User: The target is a plant polygalacturonase.

Target sequence: MQGGSGSASNIKFIDIEMHRVRNPIIIDQNYCTDRQNPCKEQGSAVQVKDVLYHNITGTSTSDVAIRFDCSKSFACEGFVLRGVDLRRSKGDAAAEAFCDNVKFTGINGHVSPMCPH

Starting nanobody, numbered sequentially along the chain: QVQLQESGGGLVQTGGSLRLSCKASGRISSVDMVAWSRQAPGKQREFVASISTKEDDEYYSGSVKGRFTVSRDNAKETVYLQMNDLKPEDSAVYYCAAPNGDFFILFLETFDYWGRGTQVTVSS

The two are predicted to dock like this:
């Protein structure tokens, strides 16, 4: 979710199967929506907090199956991953995670792919 | 701007099938996704299934996986929900919805366009 101001909180994704999905798990607060202007960090980006991903399985058509690209100004806080198993739909390489400015309050059970740090 | 209209609900026996339609005014490709949700009396609205309008991305609630299939026909500006092996627990008003611009996949509160709903009743 990108653009405008406000917040999104207490979001739960529970028991979801994804079939050949381009972006299975994505929060992107830094997306540039106007290619005619330079990209900049938005001070009014939507704050995203208290998000649960529980029992999320399936396949991704993109190499990066988990992307938390959160704003420096309004970091994504209160994130929980509980049982996440996302794989690439084809090819031999494992799915990847990109994680920036996200704070987890829980990572439980099997979680693949994992944030690199 | 898009308007959505559901059809195809009705009364069916346990184990039966129904196909719901969600017809868009204008082009369905003007939105990035169409989602099906449902709400039974006294319960919170819940996600059922969704499909992207330009890709092969399909999402299903675990409660309906293997029984329901979402599909689209862009020439008819319509998204379908094929519901097989229906159970009494599937009884609800079914809505289709779509975002306007940015959205979180499966977070229906970010969806701006909603249909009026169609009642599905599964008798035991």
């Amino acid at each position: 979710m990108q653009g405008g101001s406000g917040s999104a909180s207490n979001i739960k994704f529970i028991d979801i199967e994804m079939h050949r999905v381009r972006n299975p798990i994505i929060i992107d607060q830094n997306y540039c929506t106007d290619r005619q202007n330079p990209c900049k960090e938005q001070g009014s980006a939507v704050q995203v907090k208290d998000v649960l991903y529980h029992n999320i399985t399936g396949t991704s058509t993109s190499d990066v199956a988990i992307r938390f690209d959160c704003s420096k100004s309004f970091a994504c806080e209160g994130f929980v991953l509980r049982g996440v198993d996302l794989r690439r739909s084809k090819g031999d390489a494992a799915a990847e995670a990109f994680c920036d400015n996200v704070k987890f309050t829980g990572i439980n059970g099997h979680v693949s792919p994992m944030c690199p740090h | 701007q898009v308007q959505l209209q559901e059809s195809g609900g009705g009364l069916v026996q346990t184990g039966g099938s129904l196909r719901l339609s969600c017809k868009a005014s204008g082009r369905i490709s003007s939105v990035d996704m169409v989602a099906w949700s449902r709400q039974a009396p006294g319960k919170q609205r819940e996600f059922v299934a969704s499909i992207s309008t330009k890709e092969d991305d399909e999402y299903y609630s675990g409660s309906v996986k293997g029984r329901f299939t979402v599909s689209r026909d862009n020439a008819k500006e319509t998204v379908y929900l094929q519901m097989n092996d229906l159970k009494p627990e599937d009884s609800a008003v079914y809505y289709c919805a779509a975002p306007n611009g940015d959205f979180f996949i499966l977070f229906l509160e970010t969806f701006d366009y909603w249909g009026r709903g169609t009642q599905v009743t599964v008798s035991s």

All structures and binding effects here are computed estimates, untested by experiment.

The first trial is F104L in the binder's CDR3, where F104 packs against target M1, I11, I27 and V48. Would you expect it to help the binder engage the target?

Advisor: No, predicted engagement seems unaffected, so the starting design remains the baseline. L104 only grazes target I27. Since the lost packing costs so little, this hydrophobic patch is probably not a main anchor.

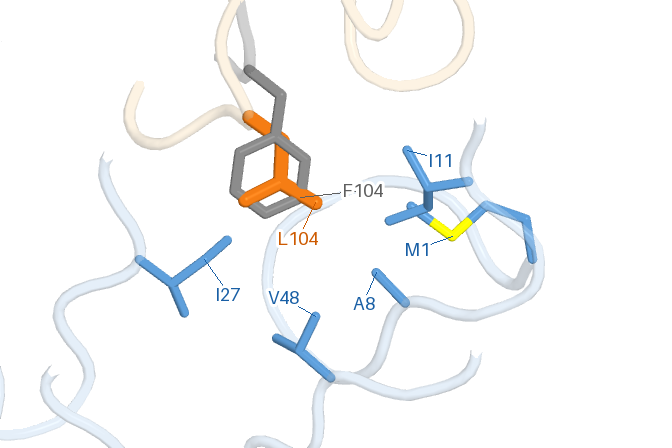
F104L beside target M1, I11, I27 and V48, with the old side chain gray, the new one orange and target residues blue. The close-ups each come from a single predicted structure, whose polar contacts are dashed; the text counts only contacts that most of the models share.

User: In CDR2, E55 lies against target R22 and forms a salt bridge with it. What is the expected binding outcome of E55Y?

Advisor: Probably diminished binding, with no reliable pose for the variant. Tyrosine is bulkier and uncharged, so losing the pairing with arginine is a plausible cause.

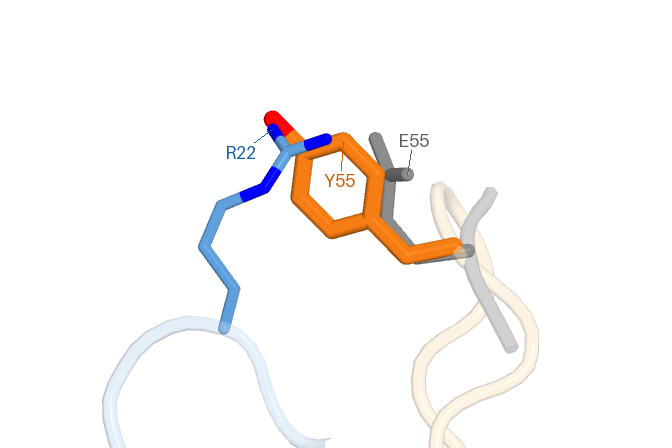
E55Y near target R22, with the variant laid onto the baseline pose.

User: The next trial combines E58D, F104L and F107M. E58 in CDR2 makes a backbone hydrogen bond with target H19, F104 covers its hydrophobic patch, and F107 touches target I11. Which direction does binding move?

Advisor: Sharply downward in the prediction, and the binder cannot be placed with confidence. F104L alone is tolerated, which points to E58D, F107M or the combination.

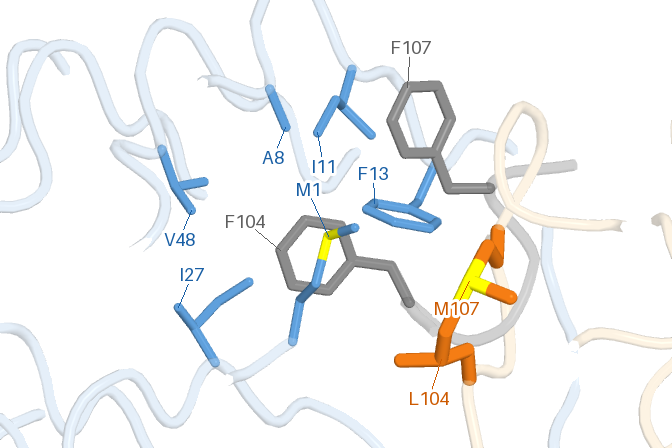
F104L and F107M near target I11, F13, I27 and V48, with the variant laid onto the baseline pose.

User: Is F104I with F107M, replacing the same two rings, an upgrade?

Advisor: Yes, a predicted upgrade, and the pair becomes the baseline. Neither new residue holds a steady target contact, and binder K65 loses its salt bridge with target E17, so the contacts don't explain the gain. Neither mutation can take sole credit, but tolerance of M107 here makes E58D the likelier culprit in the previous trial.

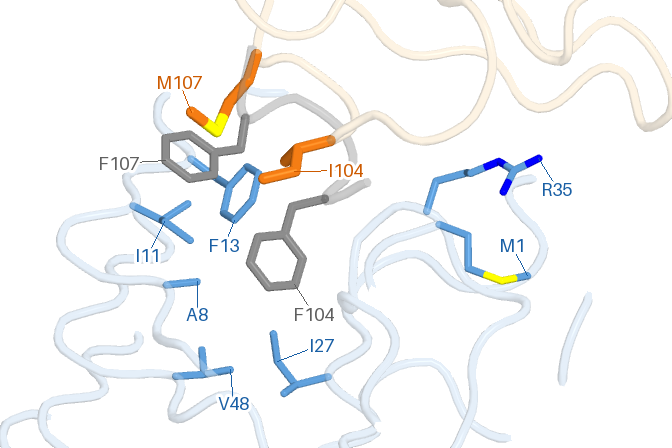
F104I and F107M near target I11, F13, I27 and V48.

User: F103 in CDR3 has no stable contact with the target. Would you expect F103Q to help?

Advisor: No, it should hinder engagement. The pose shifts, and Q103 only brushes target I26, D28 and Y31. These faint contacts may be a poor trade for the earlier arrangement.

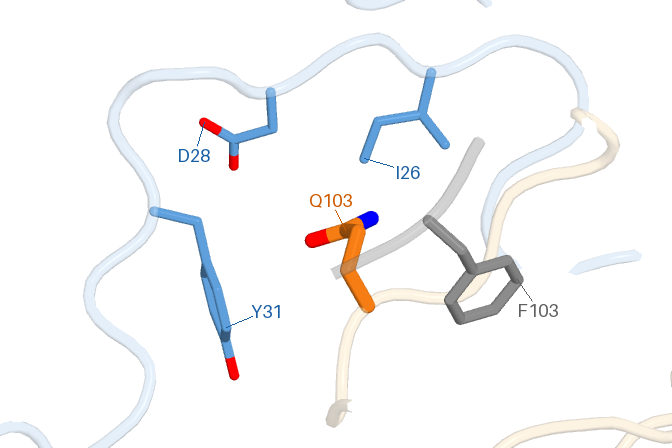
F103Q near target I26, D28 and Y31, with the baseline binder laid onto the new pose.

User: L106 in CDR3 rests on target F13 and I16. What is the expected outcome of L106F?

Advisor: Probably diminished binding, and the pose is uncertain. A ring suits such hydrophobic partners in principle, but this version of the loop may not accommodate it.

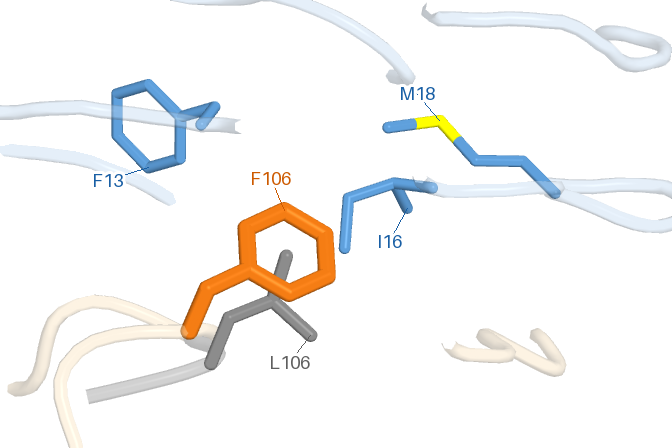
L106F beside target F13, I16 and M18.

User: Now take S52T in CDR2, with E55D and F103N. S52 and F103 make no lasting target contact, while E55 pairs with target R22. Which way does binding move?

Advisor: Predicted binding falls steeply, and no dependable pose emerges. Aspartate keeps the charge but shortens the reach toward R22, which could matter, though this trial cannot separate the three mutations.

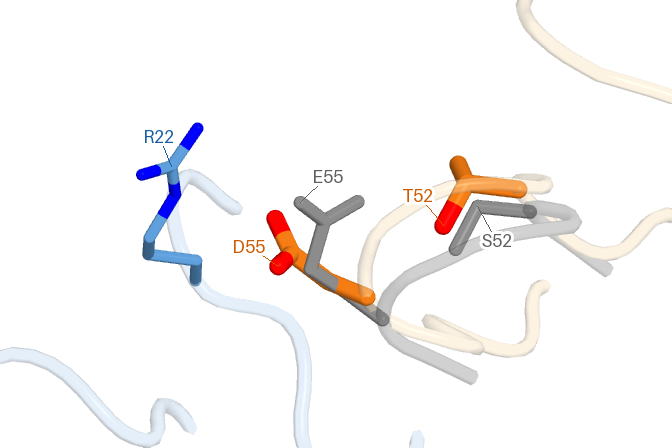
E55D and S52T, with target R22.

User: G101 in CDR3 has no consistent contact with the target. Is G101A an upgrade?

Advisor: No, more of a predicted sidegrade, and it isn't kept. A101 finds no partner either, and the loop apparently tolerates the added methyl group.

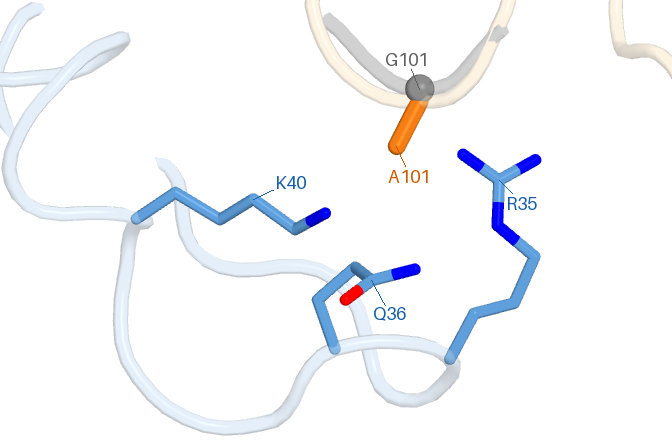
G101A near target R35, Q36 and K40, with the baseline binder laid onto the new pose.

User: Its neighbor D102 just grazes target Q2. Would you expect D102W to help engagement?

Advisor: No, it should hinder it. W102 packs against target V46 and binder D57 gains packing with target R22, but the pose shifts. Accommodating the large ring may cost more than these contacts return.

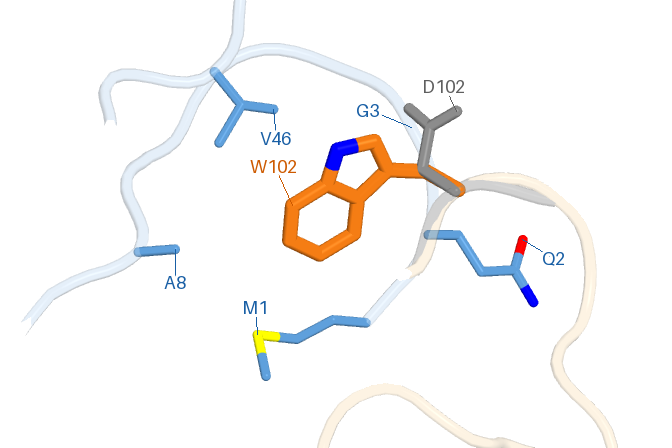
D102W near target M1, Q2 and V46, with the baseline binder laid onto the new pose.

User: D32 in CDR1 holds no steady target contact. What is the expected outcome of D32Y?

Advisor: Probably weaker binding, with no trustworthy pose. There is no lost contact to explain it, though a bulky ring might disturb the binder's neighboring loops.

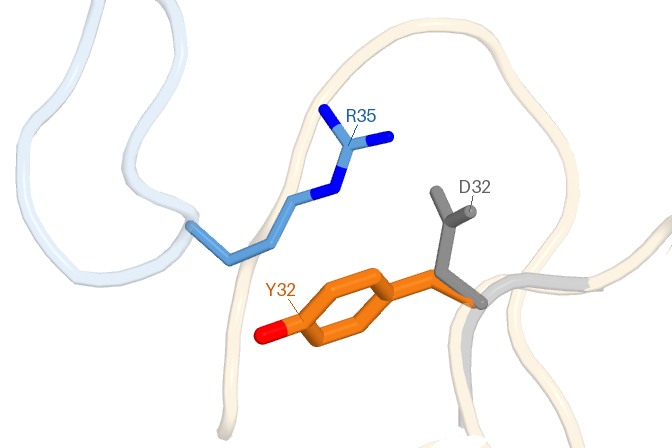
D32Y near target R35, with the variant laid onto the baseline pose.

User: Back at G101, which has no regular partner on the target, which direction does binding move with G101N?

Advisor: Nowhere; the prediction stays about flat and the baseline stands. Like alanine, asparagine makes no lasting contact, suggesting that small side chains here matter little.

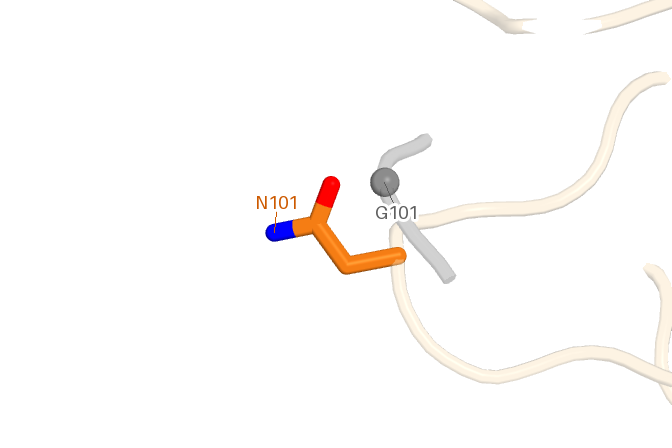
G101N, with no target residue close enough to be drawn.

User: In the baseline, E58 bonds backbone to backbone with target H19 and makes a further hydrogen bond to it. Is E58T an upgrade?

Advisor: No, a large predicted downgrade, without a credible pose. Threonine could still offer the backbone bond, so glutamate's length and charge probably matter beside target H19 and R20. That also fits the poor showing of the variant carrying the shorter D58.

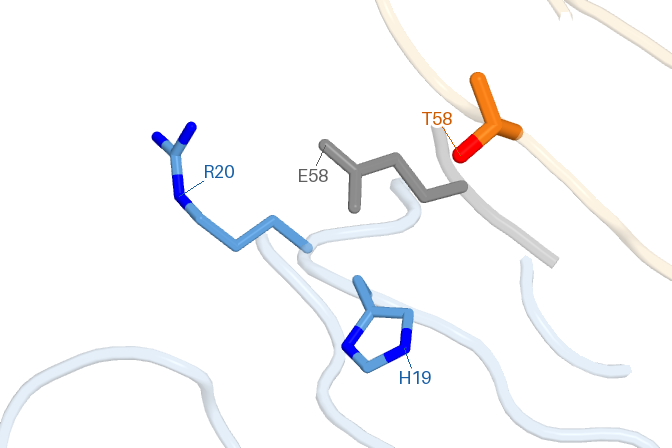
E58T beside target H19 and R20.

User: The next trial combines F103N, I105P and T110Y in CDR3. I105 lightly touches target F13, and the others have no stable contacts. Would you expect these to help?

Advisor: Yes, they should help, and all three join the baseline. P105 still just brushes F13, while N103 and Y110 find no steady partners, so contacts don't account for the gain. Proline restricts the backbone and might favor a useful loop shape, but no mutation is isolated here.

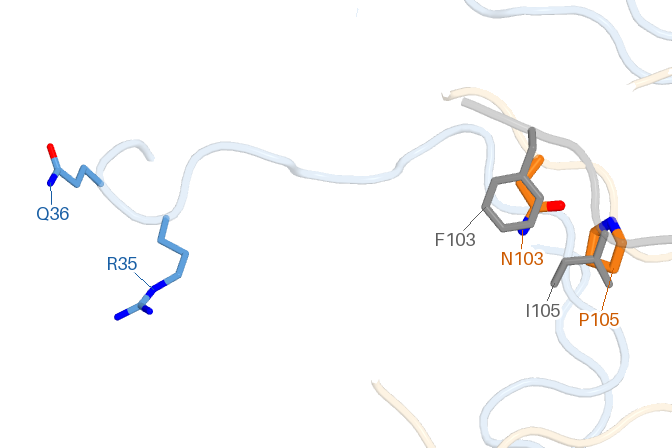
I105P and F103N near target R35 and Q36.

User: D57 in CDR2 packs against target V21 and hydrogen-bonds to the backbone of R22. What is the expected outcome of D57R?

Advisor: Probably diminished binding. The binder adopts a different pose, with R57 bonding to the backbones of target H19 and R20. This brings its positive charge close to that of R20, and repulsion plausibly outweighs the new bonds.

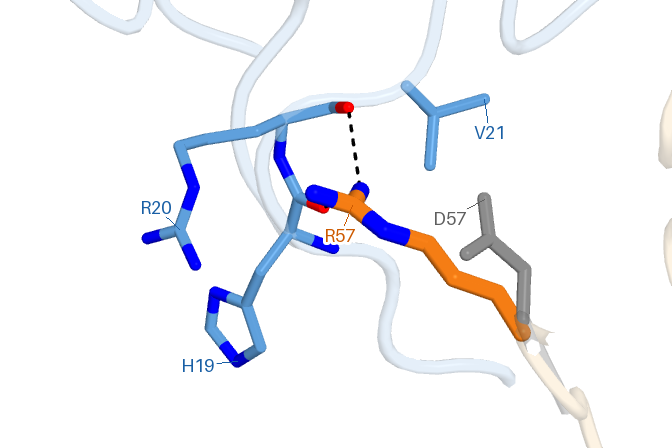
D57R near target H19, R20 and V21, with the baseline binder laid onto the new pose.

User: L106 still rests on target F13 and I16. Which direction does binding move with L106F on the present baseline?

Advisor: Upward in the prediction, so F106 is carried forward. The ring keeps both partners and also reaches target M18, covering more hydrophobic surface. The same mutation scores worse without F103N, I105P and T110Y, so those changes may let the loop present the ring properly.

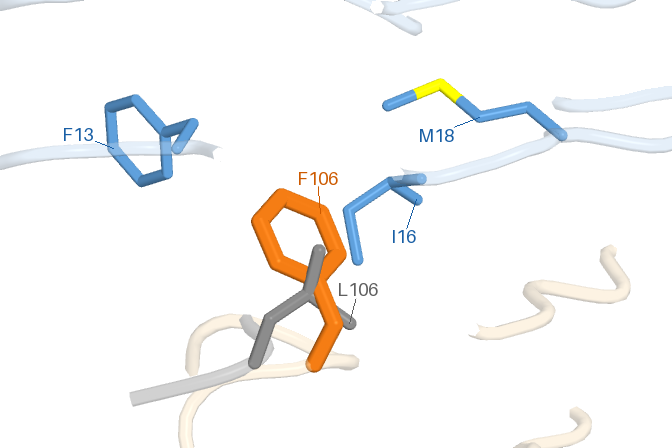
L106F beside target F13, I16 and M18.

User: S52 still makes no steady target contact. Is S52T on its own an upgrade?

Advisor: No, a severe predicted downgrade. T52 makes no steady contact either, so the interface offers no explanation. Its extra methyl may crowd the base of CDR2, and it could also contribute to the drop seen alongside E55D and F103N.

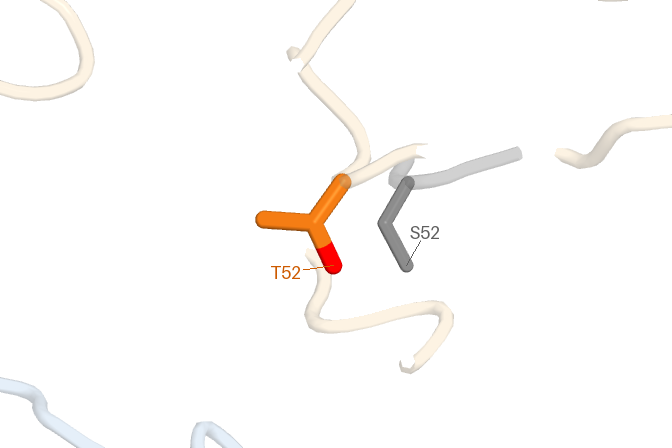
S52T, with no target residue close enough to be drawn.

User: D57 lies against target V21 and R22 and bonds to the R22 backbone. Would you expect D57A to help?

Advisor: Yes, it should help, and it enters the baseline. A57 keeps only the V21 contact, and binder E55 stops packing against R22. However, binder D56 gains a salt bridge and a backbone hydrogen bond with target R20. A small neutral residue may let the loop turn that acid toward R20, whereas R57 brings a like charge there.

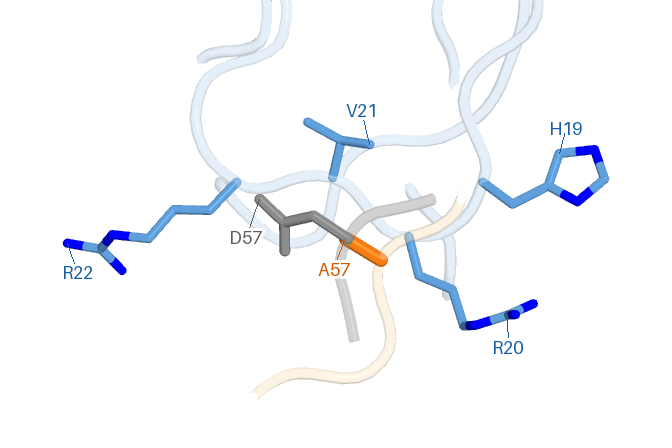
D57A near target H19, R20, V21 and R22.

User: Which design is best overall?

Advisor: The one carrying D57A, F103N, F104I, I105P, L106F, F107M and T110Y. Its predicted binding is far better than the starting design's, and its modeled interface is confident.

Final sequence: QVQLQESGGGLVQTGGSLRLSCKASGRISSVDMVAWSRQAPGKQREFVASISTKEDAEYYSGSVKGRFTVSRDNAKETVYLQMNDLKPEDSAVYYCAAPNGDNIPFMLEYFDYWGRGTQVTVSS

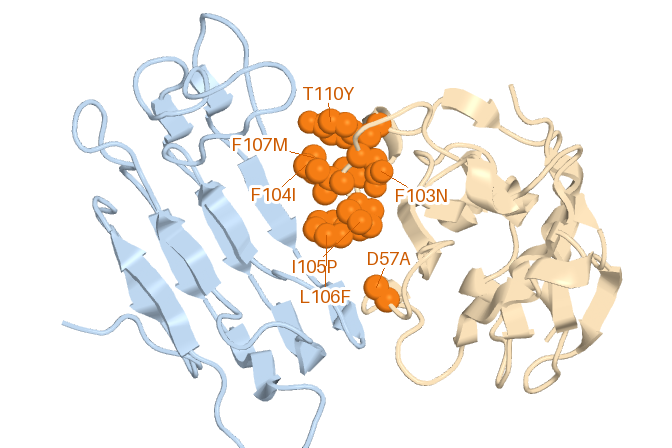
The whole final complex, with the target pale blue, the binder pale orange and side chains that differ from the start as orange spheres.

User: What does this target want from a binder?

Advisor: The predictions favor backbone pairing along the target's D15 to H19 stretch, much as one strand joins another: binder E58 with H19, Y60 with E17 and G62 with D15.

They also favor complementary charges. Binder D56 and E58 pair with target R20, and binder K65 with target E17. Position 58 does best with glutamate, and position 57 with a small neutral side chain against target V21.

Hydrophobic side chains complete the modeled interface. Binder F47 meets target I16, Y59 covers M18 and V21, and M107 touches F13. F106 spans F13, I16 and M18, though the ring is favored only with the accompanying CDR3 changes. Packing from position 104 appears dispensable, and position 101 tolerates small substitutions.

The predictions argue against arginine at binder position 57, shorter side chains at 58, threonine at 52, glutamine at 103, and the bulky aromatics tried at 32, 55 and 102.